Target, beta-microseminoprotein from Archosauria: MKTFLACLLVLSVSVTASNASCYVLPLNPVKRGDEIIGSYDMKGEPHEFNSQWKTEDCLECSCSKFGISCCTTYARPVNFDEEKCVSIFNNTACAYEVVEKADHSKTCEVHEWVG

Starting binder, a nanobody: EVQLVESGGGLVQPGRSLTLSCAASGFILGDGPSGWYRQAPGKQRELVAAISRHSINYADSVKGRFTISRDNAKNSIYLQMNSLRPEDTALYYCARVYKNSSHDARLVWGQGTQVTVSS

Predicted structure:
Amino acid sequence: MKTFLACLLVLSVSVTASNASCYVLPLNPVKRGDEIIGSYDMKGEPHEFNSQWKTEDCLECSCSKFGISCCTTYARPVNFDEEKCVSIFNNTACAYEVVEKADHSKTCEVHEWVG
Amino acid sequence: EVQLVESGGGLVQPGRSLTLSCAASGFILGDGPSGWYRQAPGKQRELVAAISRHSINYADSVKGRFTISRDNAKNSIYLQMNSLRPEDTALYYCARVYKNSSHDARLVWGQGTQVTVSS
Repeated sequence: MKTFLACLLVLSVSVTASNASCYVLPLNPVKRGDEIIGSYDMKGEPHEFNSQWKTEDCLECSCSKFGISCCTTYARPVNFDEEKCVSIFNNTACAYEVVEKADHSKTCEVHEWVG
Repeated sequence: EVQLVESGGGLVQPGRSLTLSCAASGFILGDGPSGWYRQAPGKQRELVAAISRHSINYADSVKGRFTISRDNAKNSIYLQMNSLRPEDTALYYCARVYKNSSHDARLVWGQGTQVTVSS
């Protein structure tokens, strides 16, 4: 019970405390007959409403009536010992790792993460 | 307090260049997605350039003429605008959208910087 409650609490706190950084595109209508069914992105590719996709920069984009929004799905480390540690982005995991400069197998403490 | 402050606008002749700057305070831009927007009088706001970790995207109307860049040490993004045309006349601002929950995106932008291109 204690462990189960702790897992639920951590998940809830992570969801409510996380911020994402985004850019947004105004709706550029994709039409089927008279009906607007989605939006074009900046590359001119069509996306239907309620669709989601991932970019090569690990952003998650979604299409809605208001247009397209592309947001980080990962947190960024902003408060750690920069003299001894370095942040490295793992593109396969779509996540930052903060490790010791002298030995990348050793992790560093990060005091603040942002979206 | 979270702020974005744009600068570098002005009145220039067609064919000339300007560099816009956007400095953030109260939060870290980092390699997160950011963009330059513009709004001409009577027109809808448009995203003209976006930058993320490695990807850069431009609106068709500015491709080849505008370049977005980032300097994390100065917590700033820039827009280099070359070969300016009268239709580039607009209020330019940078923006970052924060999603503080699944439903409420907070848009952070400043007052903007006016670019006027005319003879």

The site spans the target's A20–L25 strand, a patch around M42, D57 and L59, and a flank bearing R76. All structures and outcomes here come from computation rather than measurement. Numbering is sequential along each chain, with no antibody scheme. Each step edits the reference, the best binder so far, which is initially the starting design.

## Step 1

What follows from S55N+N100T, given that S55 hydrogen-bonds to target D57 through backbone and side chain, while N100 grazes target S18 and N19?

Predicted affinity falls. N55 keeps the backbone bond and rests against target D57, but the side-chain bond is gone. T100 grazes the same residues as before, so the lost serine hydroxyl is the likelier cause.

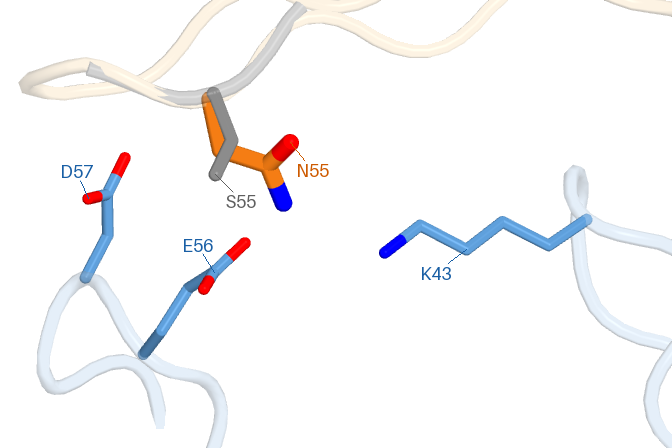
S55N near target K43, E56 and D57, with the old side chain gray, the new one orange and target residues blue. These views use one predicted model apiece and draw its polar contacts as dashes; the description keeps to bonds found in a majority of the models.

## Step 2

Binder R96 hydrogen-bonds to target S21, V97 pairs backbones with target C22, and N100 is peripheral. How does R96T+V97Y+N100S fare?

It ranks far lower, and no reliable binding pose emerges. Threonine may be too short to reach target S21, and tyrosine may crowd the paired backbones, but the effects cannot be separated.

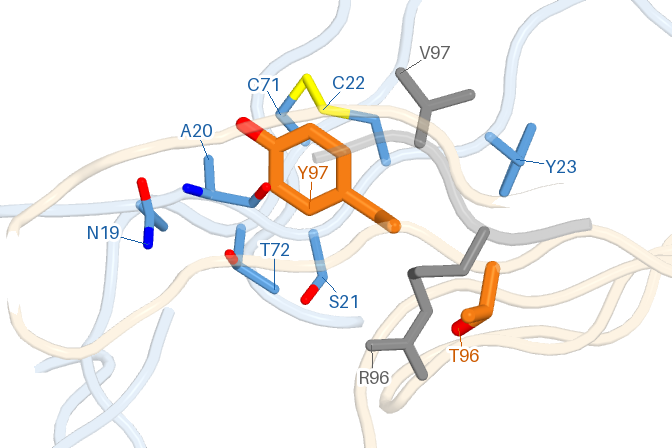
V97Y and R96T overlaid on the reference pose, beside target N19–Y23.

## Step 3

Does R96S+V97F+N100Y suit the same positions, where the reference bonds to target S21 and C22 and brushes S18 and N19?

This set also comes out far behind in the prediction, without a dependable pose. Both sets remove R96 and enlarge V97, so either change could be unsettling CDR3.

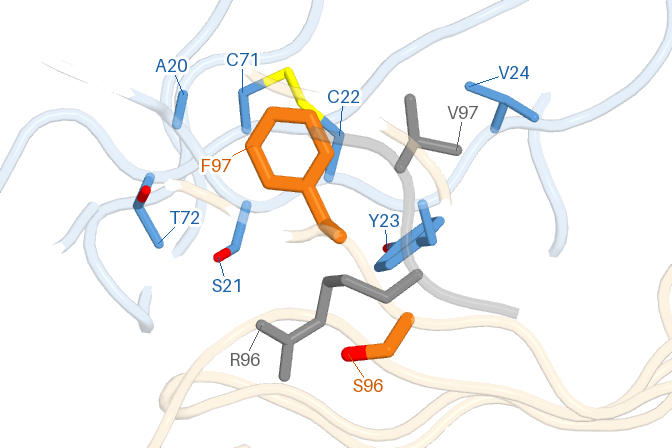
V97F and R96S overlaid on the reference pose, beside target A20–V24.

## Step 4

Binder P33 nestles among target S21, C22, Y23, L59 and T72, while K99 pairs backbones with target A20 and touches C22. What does P33H+K99N do?

It is predicted to be tolerated, ranking about level, and the reference stays. The binder shifts, however: H33 lies against target M42 and K43, and N99 has no lasting contact. The tie probably reflects a different arrangement, so it does not show that these residues are interchangeable.

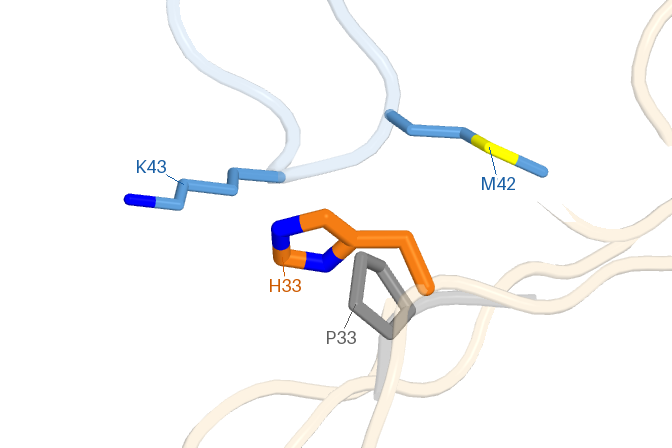
P33H near target M42 and K43, with the old binder overlaid on the new pose.

## Step 5

What happens with N57D+Y98T+K99E, when N57 rests on target M42, Y98 skims target N19 and A20, and K99 bonds to the target's A20 backbone?

Predicted affinity falls sharply, and the binder cannot be placed with confidence. Two new carboxylates and a lost lysine make it more negative, which may suit a site containing target E56 and D57 poorly. Losing the aromatic ring could also matter.

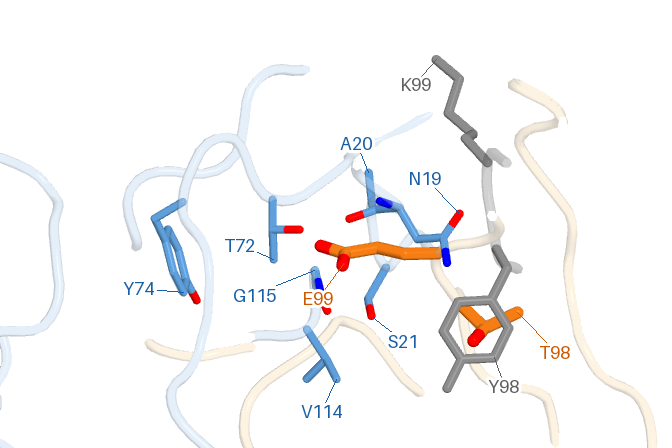
K99E and Y98T overlaid on the reference pose, near target N19, A20 and S21.

## Step 6

The binder's L29 backbone bonds to target R76, D31 to target Y96, and V97 to target C22. Where does L29I+D31T+V97W rank?

Far lower, with no trustworthy pose. Tryptophan may be too bulky beside the target strand, and threonine may not reproduce the aspartate's hydrogen bond.

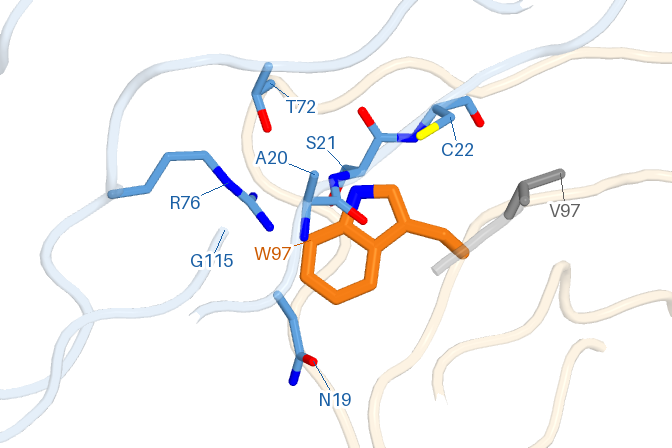
V97W overlaid on the reference pose, near target S21, C22 and T72.

## Step 7

What is expected of V97P+N100L, with V97 paired to the target's C22 backbone and N100 just reaching target S18 and N19?

The pair is predicted to be severely damaging and leaves the pose uncertain. Proline lacks an amide hydrogen and restricts the backbone, so it plausibly disrupts strand pairing.

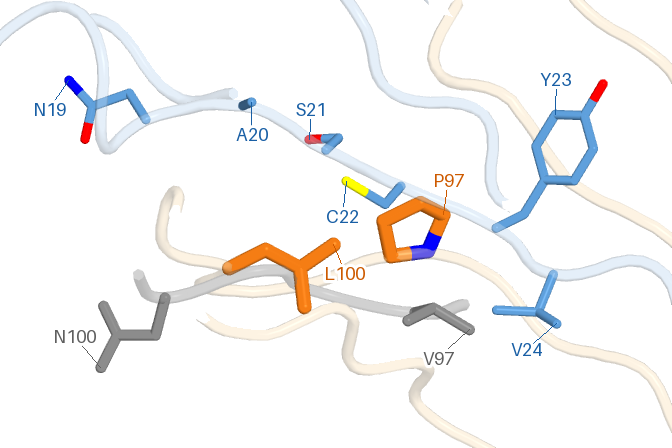
V97P and N100L with target N19–V24.

## Step 8

How about V97P+K99F+N100L, which also replaces the lysine contacting target A20 and C22?

It ranks lower than the reference. In a shifted pose, P97 meets target Y23 and M42, F99 meets target D57 and L59, and L100 has no stable partner. The new packing apparently fails to repay the lost backbone pairing.

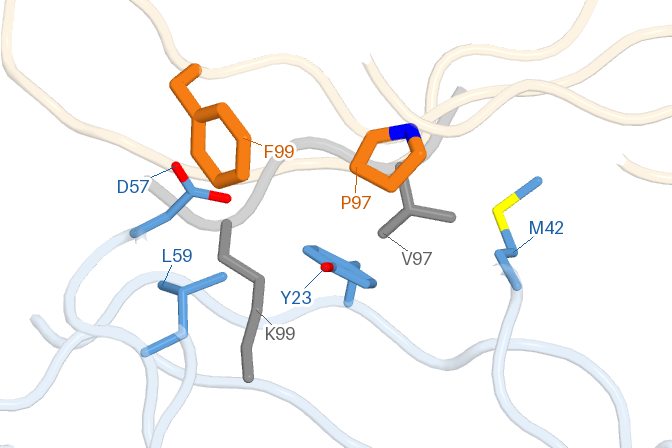
K99F and V97P near target Y23, M42, D57 and L59, with the old binder overlaid on the new pose.

## Step 9

Binder S52 hydrogen-bonds to target D57, and V97 pairs with target C22. Does S52I+V97F help or hurt?

Predicted affinity decreases. I52 lies against target Y23, D57 and L59 without serine's hydrogen bond, although binder R53 gains one to the target's D57 backbone. F97 keeps valine's contacts, so a ring can fit there. A nonpolar group against the target's carboxylate may be the cost.

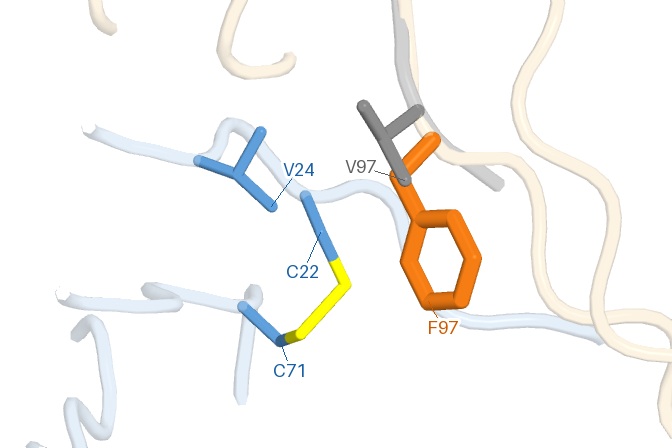
V97F beside target C22, V24 and C71.

## Step 10

What comes of P33R+N100Y, replacing the proline seated by target Y23 and L59 and the asparagine near target S18 and N19?

The variant comes out far behind in the prediction, with no convincing pose. A long, charged arginine probably cannot occupy proline's compact seat, which histidine also left in step 4.

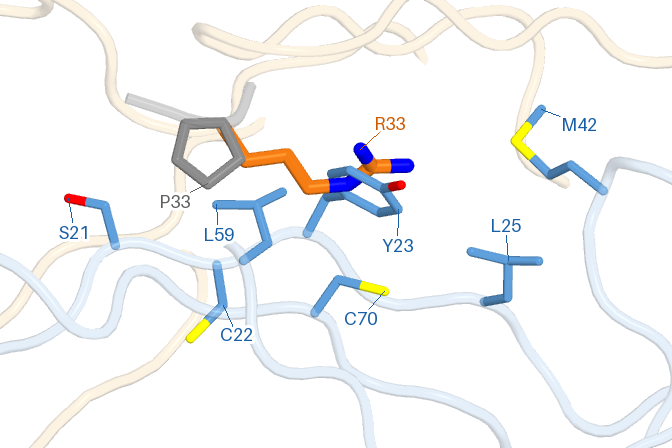
P33R overlaid on the reference pose, among target S21, C22, Y23 and L59.

## Step 11

Binder N57 leans on target M42, and N100 lightly touches target S18 and N19. How does N57Y+N100H compare?

It ranks lower. Y57 still leans on target M42, while H100 brushes only target S18. These small contact differences do not explain the decline.

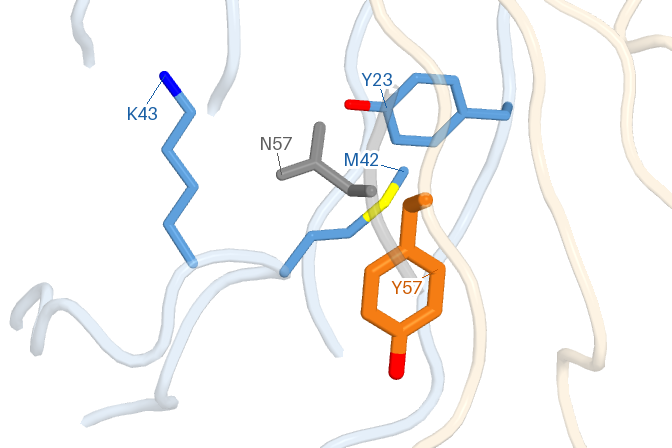
N57Y beside target Y23, M42 and K43.

## Step 12

Binder S34 has no consistent target contact, and H54 bonds to target D57 through its backbone alone. What does S34A+H54S bring?

Predicted affinity rises, and this becomes the reference. S54 keeps the backbone bond and adds a side-chain bond to target D57, while A34 grazes target Y23. A small hydroxyl donor suits a carboxylate and may explain the gain, though neither edit is tested alone.

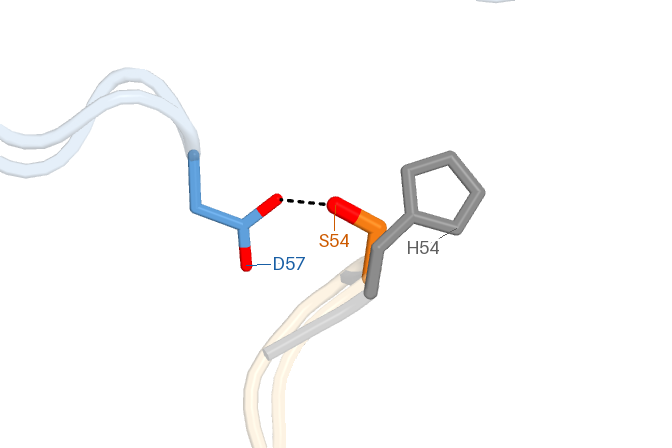
H54S beside target D57.

## Step 13

Binder S52 and S54 now both hydrogen-bond to target D57. What is the effect of S52R+S54R?

It is predicted to be very damaging, and no credible pose results. Although their charge complements the aspartate, two arginines are probably too large for a loop that holds it so closely.

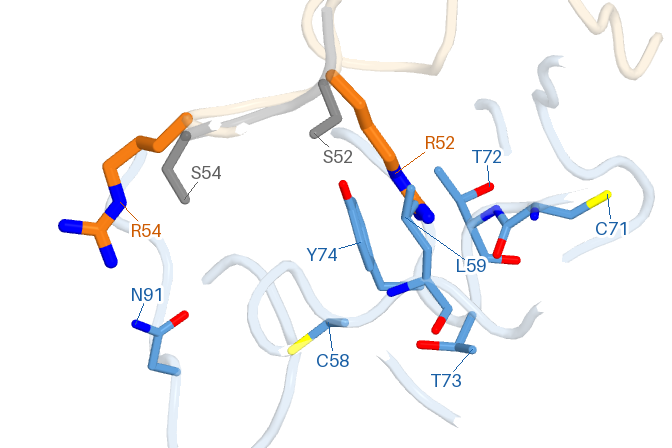
S52R and S54R overlaid on the reference pose, near target L59, T72, Y74 and N91.

## Step 14

Where does A34L+N57Y+Y98H land, given that A34 grazes target Y23, N57 rests on target M42, and Y98 skims target N19–C22?

Far behind in the prediction. L34 makes no persistent contact, Y57 stays on target M42, and H98 brushes only target A20. Elsewhere, binder L29 and S101 lose backbone bonds to target R76 and S18 respectively, and binder L47 leaves target Y23. Such scattered losses suggest that added bulk disturbs the overall fit.

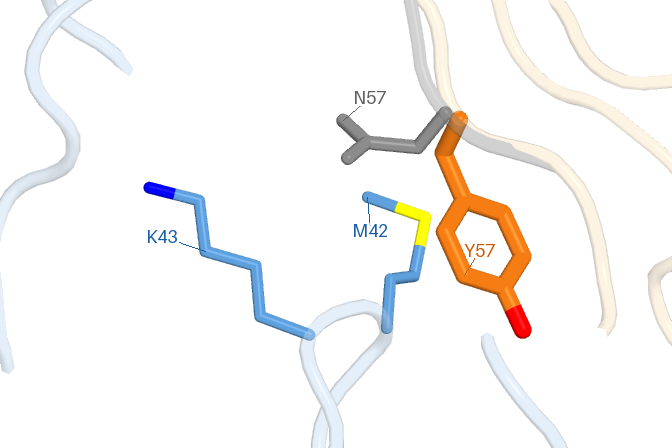
N57Y beside target M42 and K43.

## Step 15

Binder G32 only brushes target R76, and L107 has no regular partner on the target. Does G32A+L107V matter?

It is predicted to be advantageous, and both edits enter the reference. A32 lightly touches target S21 and R76, V107 stays unengaged, and binder S101 loses its backbone bond to target S18. The contacts do not account for the gain.

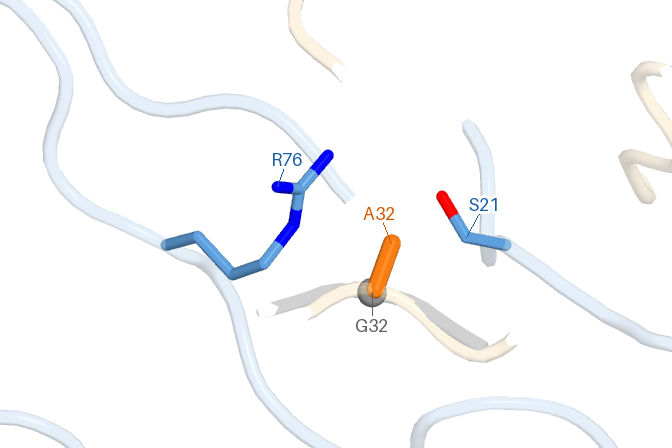
G32A near target S21 and R76.

## Step 16

Binder A32 skims target S21 and R76, while K99 pairs with target A20 and now rests on C71. What does A32G+K99F yield?

Predicted affinity falls steeply. G32 grazes only target R76, F99 keeps lysine's contacts and adds target C22, and binder L47 loses target Y23. Removing lysine's charge or alanine's restraint might contribute, but the contacts hardly explain so large a drop.

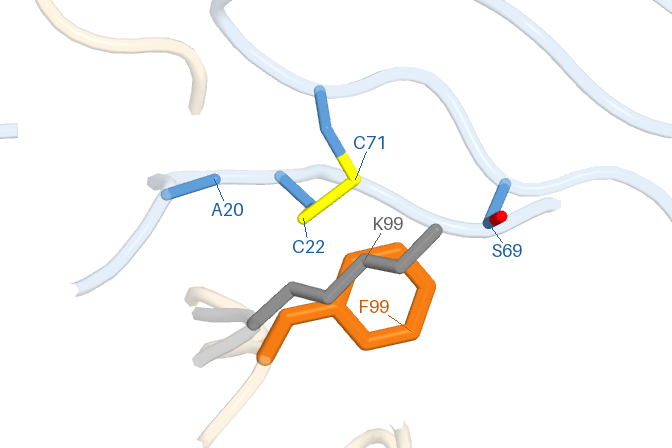
K99F beside target A20, C22, S69 and C71.

## Step 17

How does A32G+S52E+A105L fare, when A32 skims target S21 and R76, S52 bonds to target D57, and A105 has no lasting contact?

It comes out ahead in the prediction and becomes the reference. E52 hydrogen-bonds to target Y23 and T55 and lies against them, D57 and L59. L105 reaches target C22, V24 and S69. G32 grazes target R76, with which binder D31 gains a salt bridge. Together, the new bonds and nonpolar packing seem to outweigh placing glutamate near the like-charged target D57.

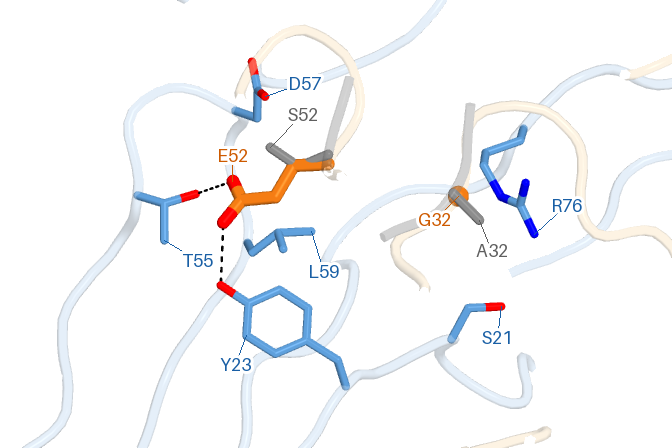
S52E and A32G with target S21, Y23, T55, D57, L59 and R76.

## Step 18

Binder A50 sits against target Y23, and S55 bonds to target D57 through backbone and side chain. What results from A50W+S55Y?

Predicted affinity decreases greatly. W50 spreads over target Y23, M42 and L59, while Y55 touches target D57 without either bond. Binder P33 loses target Y23 and L59, and binder D31 loses its salt bridge. Tryptophan may displace the proline, and new bonds from binder E52 to target Y74 and binder R53 to the target's D57 backbone apparently cannot compensate.

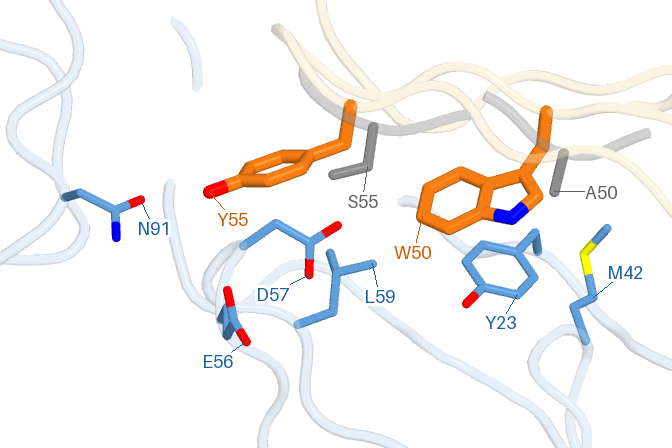
A50W and S55Y near target Y23, M42, D57 and L59.

## Step 19

Binder N57 rests on target M42 and K43, and R96 hydrogen-bonds to target S21. Where does N57D+R96S rank?

Far lower, with no dependable pose, so the reference stands. Aspartate might seem a partner for target K43, yet every variant carrying N57D or lacking R96 ranks far lower. Lost reach or a more negative binder could be responsible.

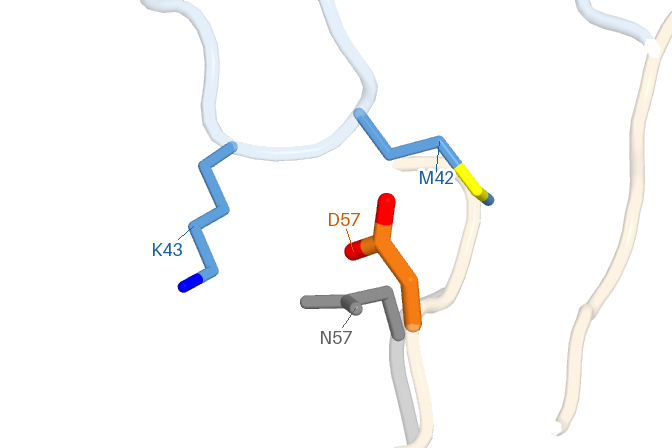
N57D overlaid on the reference pose, beside target M42 and K43.

## The resulting design

The best design comes from step 17 and ranks far higher than the start, with a confidently modelled interface. It carries S34A+S52E+H54S+A105L+L107V, with position 32 back at glycine.

Its sequence: EVQLVESGGGLVQPGRSLTLSCAASGFILGDGPAGWYRQAPGKQRELVAAIERSSINYADSVKGRFTISRDNAKNSIYLQMNSLRPEDTALYYCARVYKNSSHDLRVVWGQGTQVTVSS

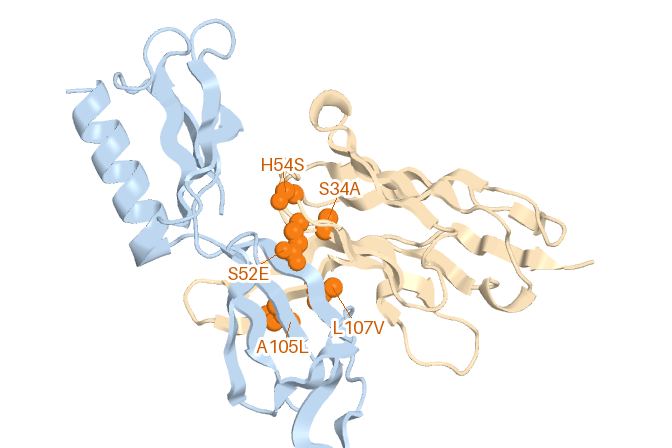
The final complex, with the target pale blue, the binder pale orange and side chains differing from the start as orange spheres.

## What this target wants

The predictions favor a CDR2 that surrounds target D57 with hydrogen bonds: small serines at binder positions 54 and 55, alongside a salt bridge from R53. At binder position 52, the best design has a glutamate that reaches target Y23 and T55.

Along the target's strand, they favor backbone pairing through binder V97 and K99, with R96 bonding to target S21 and a leucine at 105 covering target C22 and V24. Compact binder residues P33 and A50, together with framework L47, fit around target Y23, while binder Y37 bonds to the target's V24 backbone. On the flank, the binder's acidic D31 engages target R76 and Y96.

Because the edits come in groups, the cautions are inferences. The predictions disfavor removing binder R96, proline at 97, arginine at 33 or at both 52 and 54, bulky residues at 34, 50 and 55, aspartate or tyrosine at 57, and glutamate or phenylalanine at 99. They favor added packing when it leaves the backbone pairing and the serines at 54 and 55 in place.